# Editing a minibinder against a DUF6883 domain-containing protein

The target was the DUF6883 domain-containing protein of Candidatus Nitrospira nitrosa.

Target sequence: MKLPAETVISVEKLVRYLLVPQLRWDKSSFLRQAGYELNNAVHHLRDLREQILPLDVALLERNQFGQYYEIRGALTGPNGNILSVRTIWMTEHLSGITKFITLIPDSRRAL

Starting binder sequence: DEFLELKHDISEDNILTAAKIYKKSGKDKKVFKKEMRMIFNYLLKSGLSKNKILEIFYDVAETPEFKQIKPEIRKLILEFLKEQ

Co-folded model of the target and the binder:
């Protein structure tokens, strides 16, 4: 199963959350290892859309807001380094819109 | 811990949606409490303890994105803590 090609990946989510240092569950230091920073957020969005979104999904869980999906994959960043990621996506029950939620490091060995 | 990071990130998205619903309701506190209770119950079913769930709620409330509704979230944390 694959997610729709028109799945929403919000540039605001990238620049306000993923690429901003956080005290807990910080993503920015992990993403920086592959060369992702605030100044190339559009490149990050493109890499997610082109490298991760086309991959097969696994059903993750469902709650009152929608169905959550997981895509595990290798994400090659602008500096050529490869990250092993678990990306989380969700289809809203009410709208039917599928959107990107977050990513976390995949605990499997690096590729 | 990947499981806790996953639950935190999903919960943050759910609480953001609950906050939007709260605002659209004209800041009806009963509506917000209902949405937050459903998130709490979802997390219970996923295997988290009451205390861990309330920790997640607290951590989400501390992020800058939630600054406007931090008092409302903290109030519900106290209410849910006292119920059992």
């Amino acid at each position: 199963m694959k997610l729709p090609a028109e799945t929403v990946i919000s540039v605001e989510k990238l620049v306000r959350y993923l690429l901003v240092p956080q005290l807990r569950w910080d993503k920015s230091s992990f993403l920086r290892q592959a060369g992702y920073e605030l100044n190339n957020a559009v490149h990050h969005l493109r890499d997610l859309r082109e490298q991760i979104l086309p991959l097969d999904v696994a059903l993750l869980e469902r709650n009152q807001f929608g169905q959550y999906y997981e895509i595990r994959g290798a994400l090659t960043g602008p500096n050529g380094n490869i990250l092993s990621v678990r990306t989380i996506w969700m289809t809203e029950h009410l709208s039917g819109i599928t959107k990107f939620i977050t990513l976390i490091p995949d605990s499997r060995r690096a590729l | 811990d990947e499981f806790l990071e996953l639950k935190h990130d999903i919960s943050e998205d759910n609480i953001l949606t609950a906050a939007k619903i709260y605002k659209k309701s004209g800041k009806d506190k009963k509506v917000f409490k209902k949405e937050m209770r459903m998130i709490f119950n979802y997390l219970l079913k996923s295997g988290l303890s009451k205390n861990k769930i309330l920790e997640i709620f607290y951590d989400v409330a501390e992020t800058p994105e939630f600054k406007q509704i931090k008092p409302e979230i903290r109030k519900l944390i106290l209410e849910f803590l006292k119920e059992q």

All structures and binding changes were computed and scored by a model, not measured in the lab.

## Trial 1

The pair p.Asn14Tyr + p.Ala18Leu left predicted binding about the same and was not kept. In binder helix 1, Tyr14 traded hydrogen bonds with target Asn63 and Tyr68 for one with Gln64, while Leu18 settled against target Phe65. Packing lost elsewhere may have offset the new contacts.

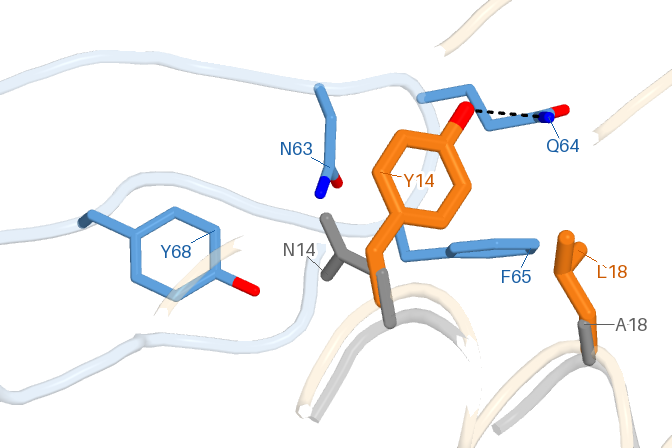
The p.Asn14Tyr + p.Ala18Leu edits, with old side chains gray, new ones orange, and target Asn63, Gln64, Phe65 and Tyr68 blue. These views use one predicted model apiece and draw its polar contacts as dashes; a bond that most other predictions lack is treated as absent in the text.

## Trial 2

The edit p.Glu5Arg gave a large predicted loss and was discarded. Binder Glu5, in helix 1, had rested against target Trp25 and Ile104 and formed a salt bridge with Lys27. Arginine left Ile104 and put a positive charge beside Lys27, probably turning attraction into repulsion.

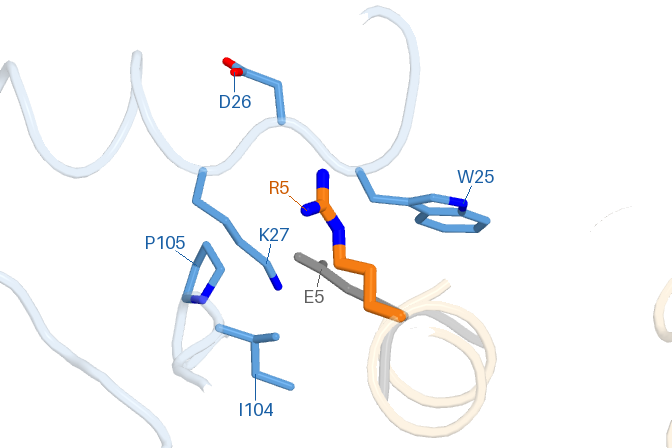
The p.Glu5Arg edit beside target Trp25, Lys27 and Ile104.

## Trial 3

With p.Glu5Met, predicted binding held level, and the starting design remained the running best. Methionine gave up the salt bridge but lay against target Trp25, Lys27 and Ile104. Nonpolar contact could apparently stand in for the charge pair here.

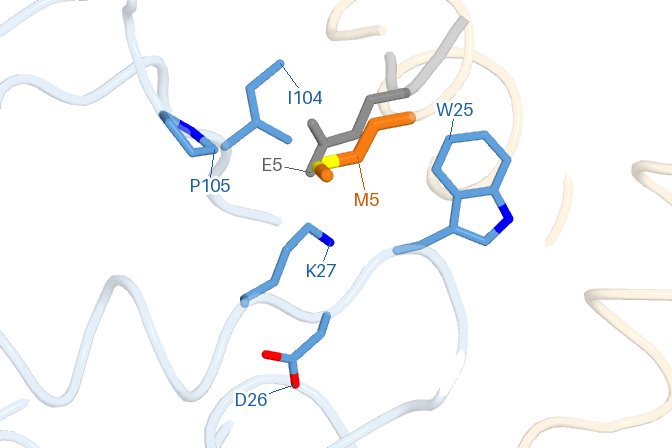
The p.Glu5Met edit beside target Trp25, Lys27 and Ile104.

## Trial 4

The edit p.Thr63Ser made no appreciable difference to the score and was dropped. Neither side chain at this binder loop position made lasting contact with the target, so removing a methyl group presumably disturbed little.

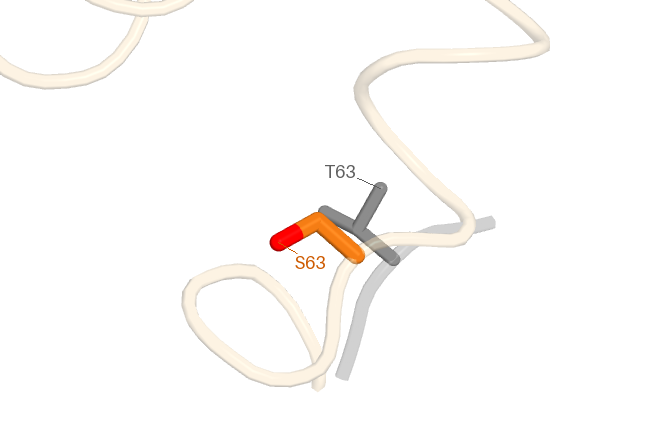
The p.Thr63Ser edit, with no target residue near enough to draw.

## Trial 5

The pair p.Asp9Ile + p.Glu12Leu was predicted to weaken binding and was rejected. Binder Asp9, in helix 1, had hydrogen-bonded to target Tyr17 and Thr102 and paired with Lys27. Isoleucine offered only nonpolar contact with Thr102 and Ile104, while binder Leu12 lost the glutamate's faint contact with Tyr17. The broken polar network was the likelier cause, although the edits were not separated.

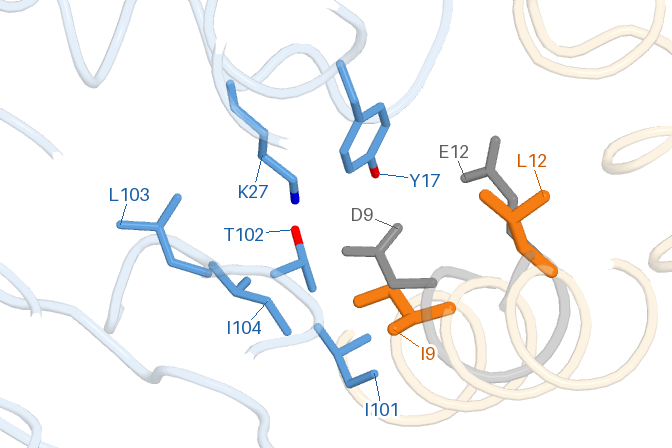
The p.Asp9Ile + p.Glu12Leu edits with target Tyr17, Lys27, Thr102 and Ile104.

## Trial 6

The edit p.Met38Lys brought a predicted gain and entered the running best. Lysine, in binder helix 2, leaned on target Gln64 as methionine had, and binder Ile69 newly met target Arg16. A charged tip may suit this polar neighbour, but the contacts did not clearly explain the gain.

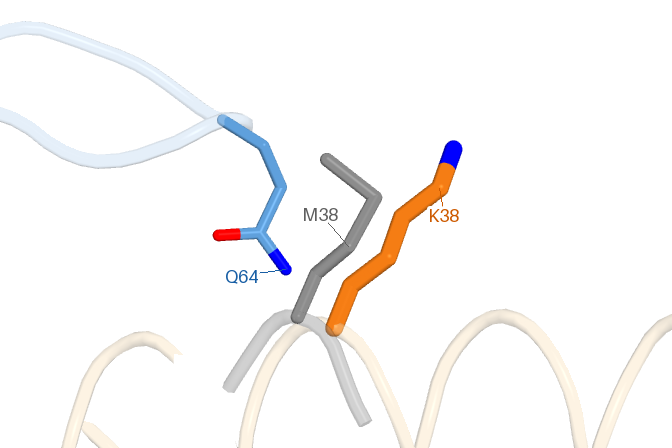
The p.Met38Lys edit next to target Gln64.

## Trial 7

Predicted binding was essentially unchanged by p.Ile21Lys, which was not retained. Binder Ile21, in helix 1, had only grazed target Phe65, and lysine found no stable partner, so little was evidently at stake.

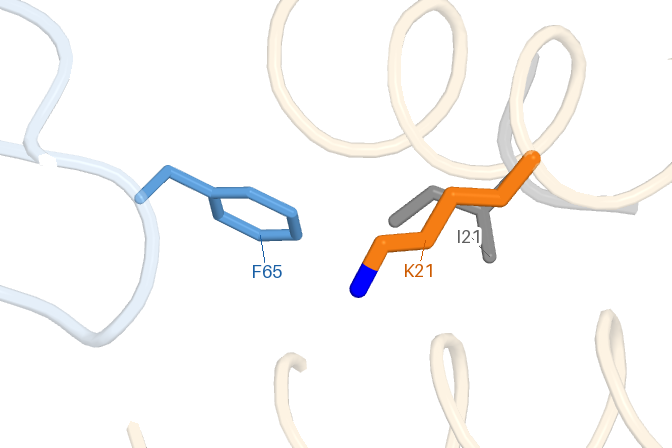
The p.Ile21Lys edit near target Phe65.

## Trial 8

The design with p.Asp1Glu + p.Lys70Arg was inferior by the score and was set aside. Either acid at the binder's N terminus merely brushed target Trp25. In binder helix 4, Lys70 had sat near the like charge of target Arg16, whereas Arg70 made no persistent contact. However, binder Glu65 and Ile69 also lost Arg16, and binder Pro64 left target Gln22, which may account for the result.

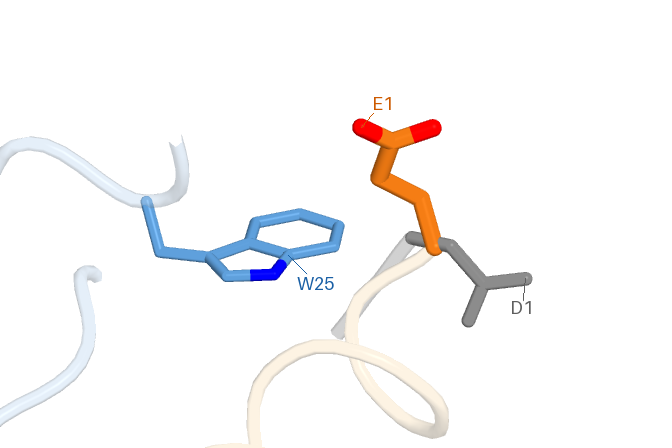
The p.Asp1Glu edit near target Trp25.

## Trial 9

The pair p.Asp9Glu + p.Pro64Glu scored about level with the running best and was not adopted. Binder Glu9 preserved the bonds to target Tyr17, Thr102 and Lys27, suggesting that the site could accommodate a longer acid. In the binder loop, Glu64 kept proline's contacts with target Val20 and Gln22 and added a backbone hydrogen bond to Gln22.

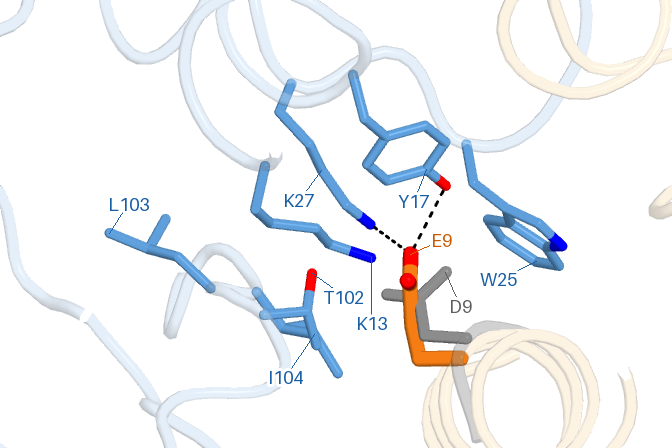
The p.Asp9Glu edit among target Tyr17, Lys27, Thr102 and Ile104.

## Trial 10

Together, p.Glu5Trp + p.Lys7Tyr were predicted to diminish binding sharply, and neither was kept. Binder Trp5 spread across target Trp25, Asp26, Lys27, Ile104 and Pro105 but could form no salt bridge. Binder Tyr7 replaced the salt bridge to target Glu61 with a hydrogen bond and packing. Binder Leu6 also lost target Leu60 and Ile104, so the bulky rings may have unseated helix 1.

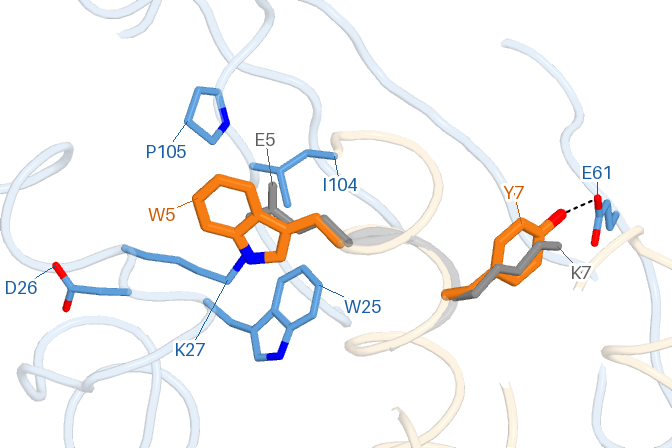
The p.Glu5Trp + p.Lys7Tyr edits with target Trp25, Lys27, Glu61 and Ile104.

## Trial 11

A large predicted loss followed p.Asp1Ala + p.Asp9Asn, and the running best stood. Binder position 1 still only skimmed target Trp25. Binder Asn9 touched target Thr102 but lost the hydrogen bonds and the salt bridge. Since asparagine is nearly the same shape as aspartate, the missing charge was the probable cause, though a contribution from Ala1 could not be excluded.

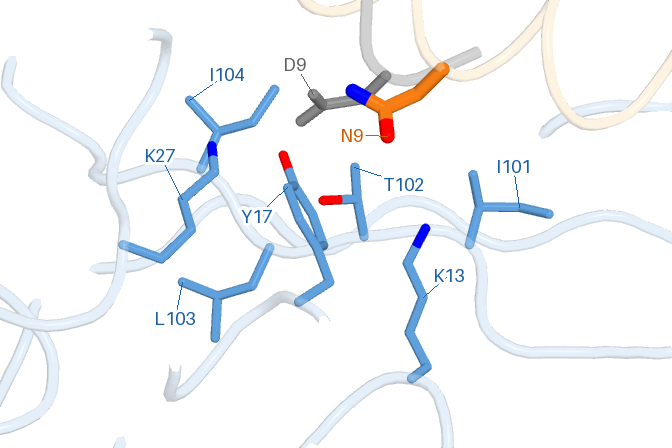
The p.Asp9Asn edit among target Tyr17, Lys27 and Thr102.

## Trial 12

The pair p.Asp13Asn + p.Ile69Glu produced no clear predicted change and was left behind. In binder helix 1, Asn13 stayed against target Ile101 and exchanged the Lys99 salt bridge for hydrogen bonds to Lys99 and Tyr68. In helix 4, Glu69 turned packing against target Arg16 into a salt bridge. The edits may each have been neutral or may have cancelled out.

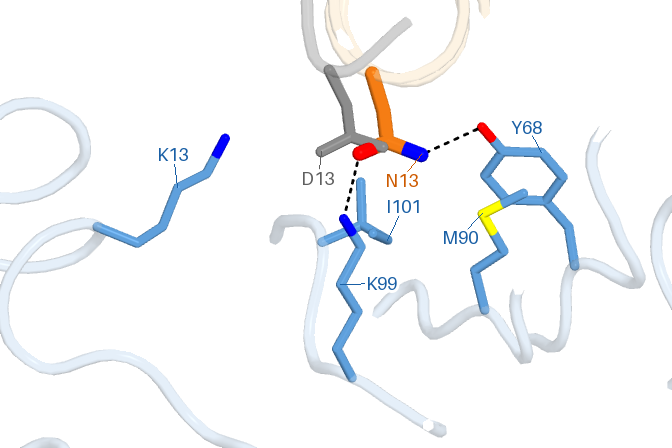
The p.Asp13Asn edit with target Tyr68, Lys99 and Ile101.

## Trial 13

The design carrying p.Glu5Trp + p.Asp13Met was expected to be a much weaker binder and was discarded. Salt bridges to target Lys27 and Lys99 disappeared, although binder Met13 still touched target Ile101. As in trial 10, tryptophan made broad contact while binder Leu6 lost target Ile104, hinting at crowding without isolating it.

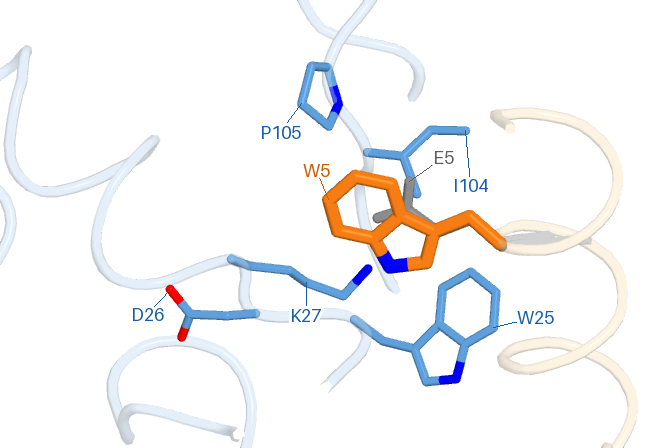
The p.Glu5Trp edit against target Trp25, Asp26, Lys27, Ile104 and Pro105.

## Trial 14

The edit p.Phe40Tyr was neutral by the score and was not carried forward. Neither ring at this position in binder helix 2 engaged the target consistently, so the added hydroxyl had no partner across the interface.

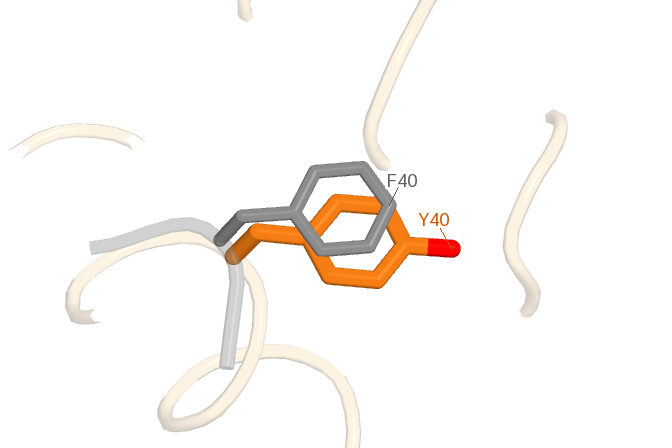
The p.Phe40Tyr edit, with no target residue within drawing range.

## Trial 15

The pair p.Asp9Lys + p.Thr17Ala was predicted to weaken binding greatly and was rejected. Binder Lys9 lay against target Tyr17 and Thr102 without the former hydrogen bonds, and its positive charge could not pair with Lys27. Binder Ala17 kept threonine's contact with target Phe65, which made position 9 the stronger suspect.

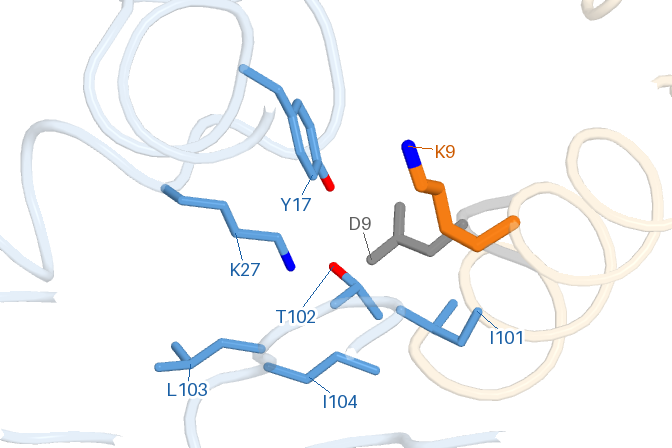
The p.Asp9Lys edit among target Tyr17, Lys27 and Thr102.

## Trial 16

On its own, p.Asp13Arg gave a predicted loss and was dropped. Arginine kept contact with target Ile101 and reached Tyr68 and Met90, but it placed a positive charge by Lys99, the aspartate's former partner. The unfavorable charge apparently outweighed the extra packing.

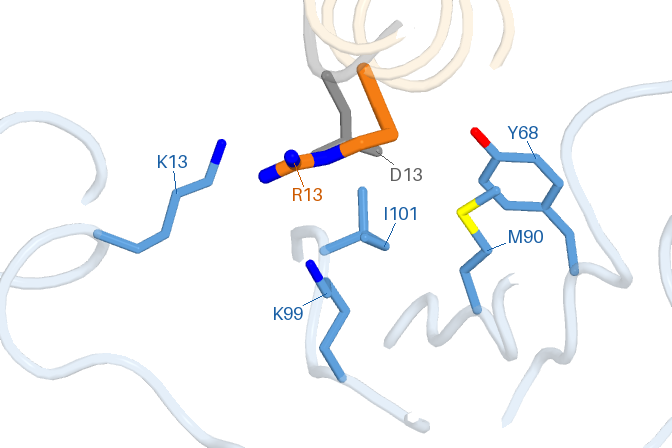
The p.Asp13Arg edit with target Tyr68, Met90, Lys99 and Ile101.

## Trial 17

The combination p.Leu6Asp + p.His8Gln was far inferior by the score and was not kept. Binder Leu6, in helix 1, had nestled among target Leu60, Ile88 and Ile104. Aspartate retained only Ile88 of these, while gaining a salt bridge to Arg86. Binder Gln8 kept histidine's contact with target Trp25 and added a hydrogen bond, so the charge on a hydrophobic patch was probably the greater problem.

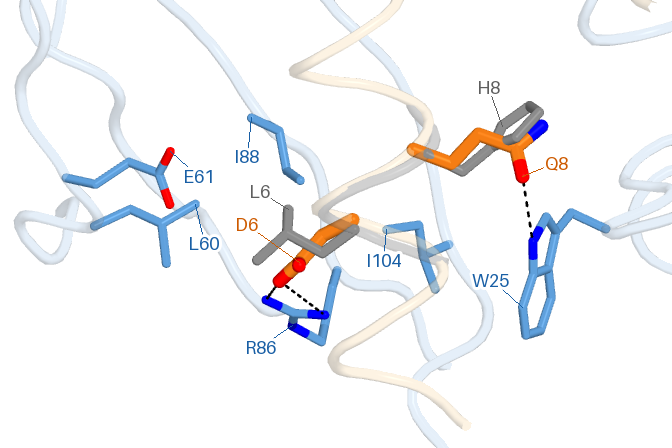
The p.Leu6Asp + p.His8Gln edits with target Trp25, Leu60, Arg86, Ile88 and Ile104.

## Trial 18

The edit p.Glu5Arg, now made on the design containing Lys38, was predicted to diminish binding and was again rejected. Arginine stayed on target Trp25, but once more lost Ile104 and faced the like charge of Lys27. A new hydrogen bond to the backbone of target Asp26 may explain why the loss was milder than in trial 2.

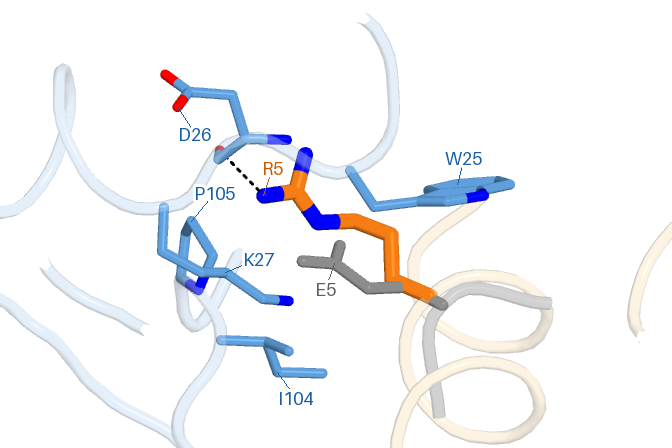
The p.Glu5Arg edit beside target Trp25, Asp26, Lys27 and Ile104.

## Trial 19

The pair p.Glu12Tyr + p.Phe57Leu was predicted to boost binding, and both edits joined the running best. In binder helix 1, Glu12 had touched target Tyr17, whereas the tyrosine ring covered both Tyr17 and Lys13. Nearby, binder His8 gained a hydrogen bond to target Tyr17, and binder Asp13 a salt bridge to target Lys13. Position 57, in helix 3, made no lasting target contact before or after, so Tyr12 offered the more direct explanation, but it was never tested alone.

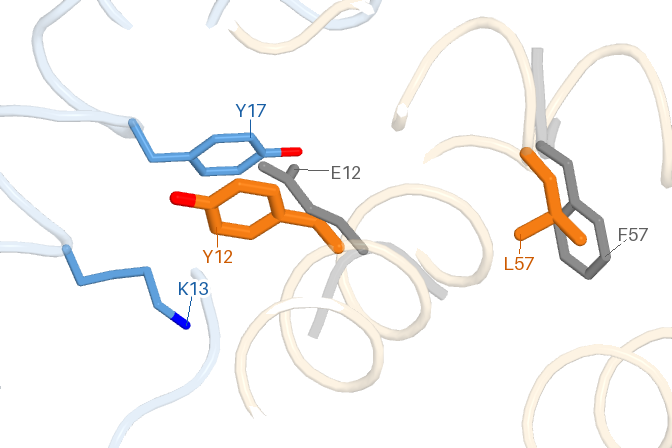
The p.Glu12Tyr + p.Phe57Leu edits with target Lys13 and Tyr17.

## What the target wants from a binder

The best design overall carried p.Glu12Tyr + p.Met38Lys + p.Phe57Leu and was expected to be a much stronger binder than the starting design, with a confidently predicted interface.

Final binder sequence: DEFLELKHDISYDNILTAAKIYKKSGKDKKVFKKEMRKIFNYLLKSGLSKNKILEILYDVAETPEFKQIKPEIRKLILEFLKEQ

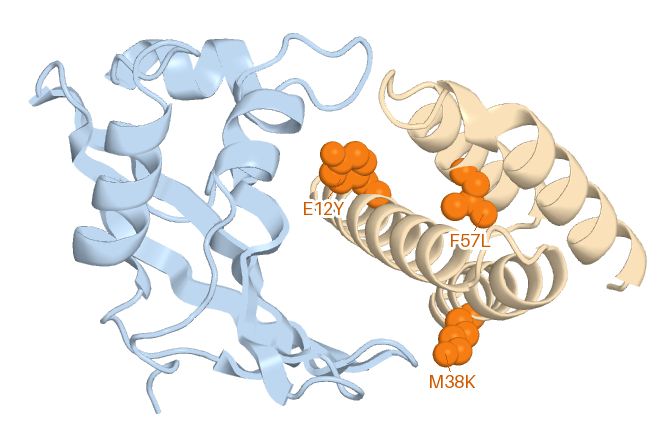
The final complex, with the target pale blue, the binder pale orange, and side chains that differ from the start as orange spheres.

Binder helix 1 carried most of the modelled interface. The predictions favored an acid at position 9, either aspartate or glutamate, to engage target Tyr17, Lys27 and Thr102. They also favored leucine at position 6 on the hydrophobic patch and tyrosine at position 12, though all of these readings rested on paired edits. Position 5 accepted glutamate or methionine, and position 13 accepted aspartate or, alongside Glu69, asparagine.

Binder Lys7 and Tyr42 held target Glu61, while binder Asn14, Thr17 and Ile39 gathered around target Phe65, although their separate contributions were not established. Beside target Gln64, the predictions preferred lysine to methionine at binder position 38.

The predictions disfavored positive charges at binder positions 5, 9 and 13, which faced target lysines. They also went against designs with a neutral residue at 9, tryptophan at 5 or aspartate at 6. Overall, they favored matching the target's charges and preserving the snug packing of helix 1 over simply adding bulk.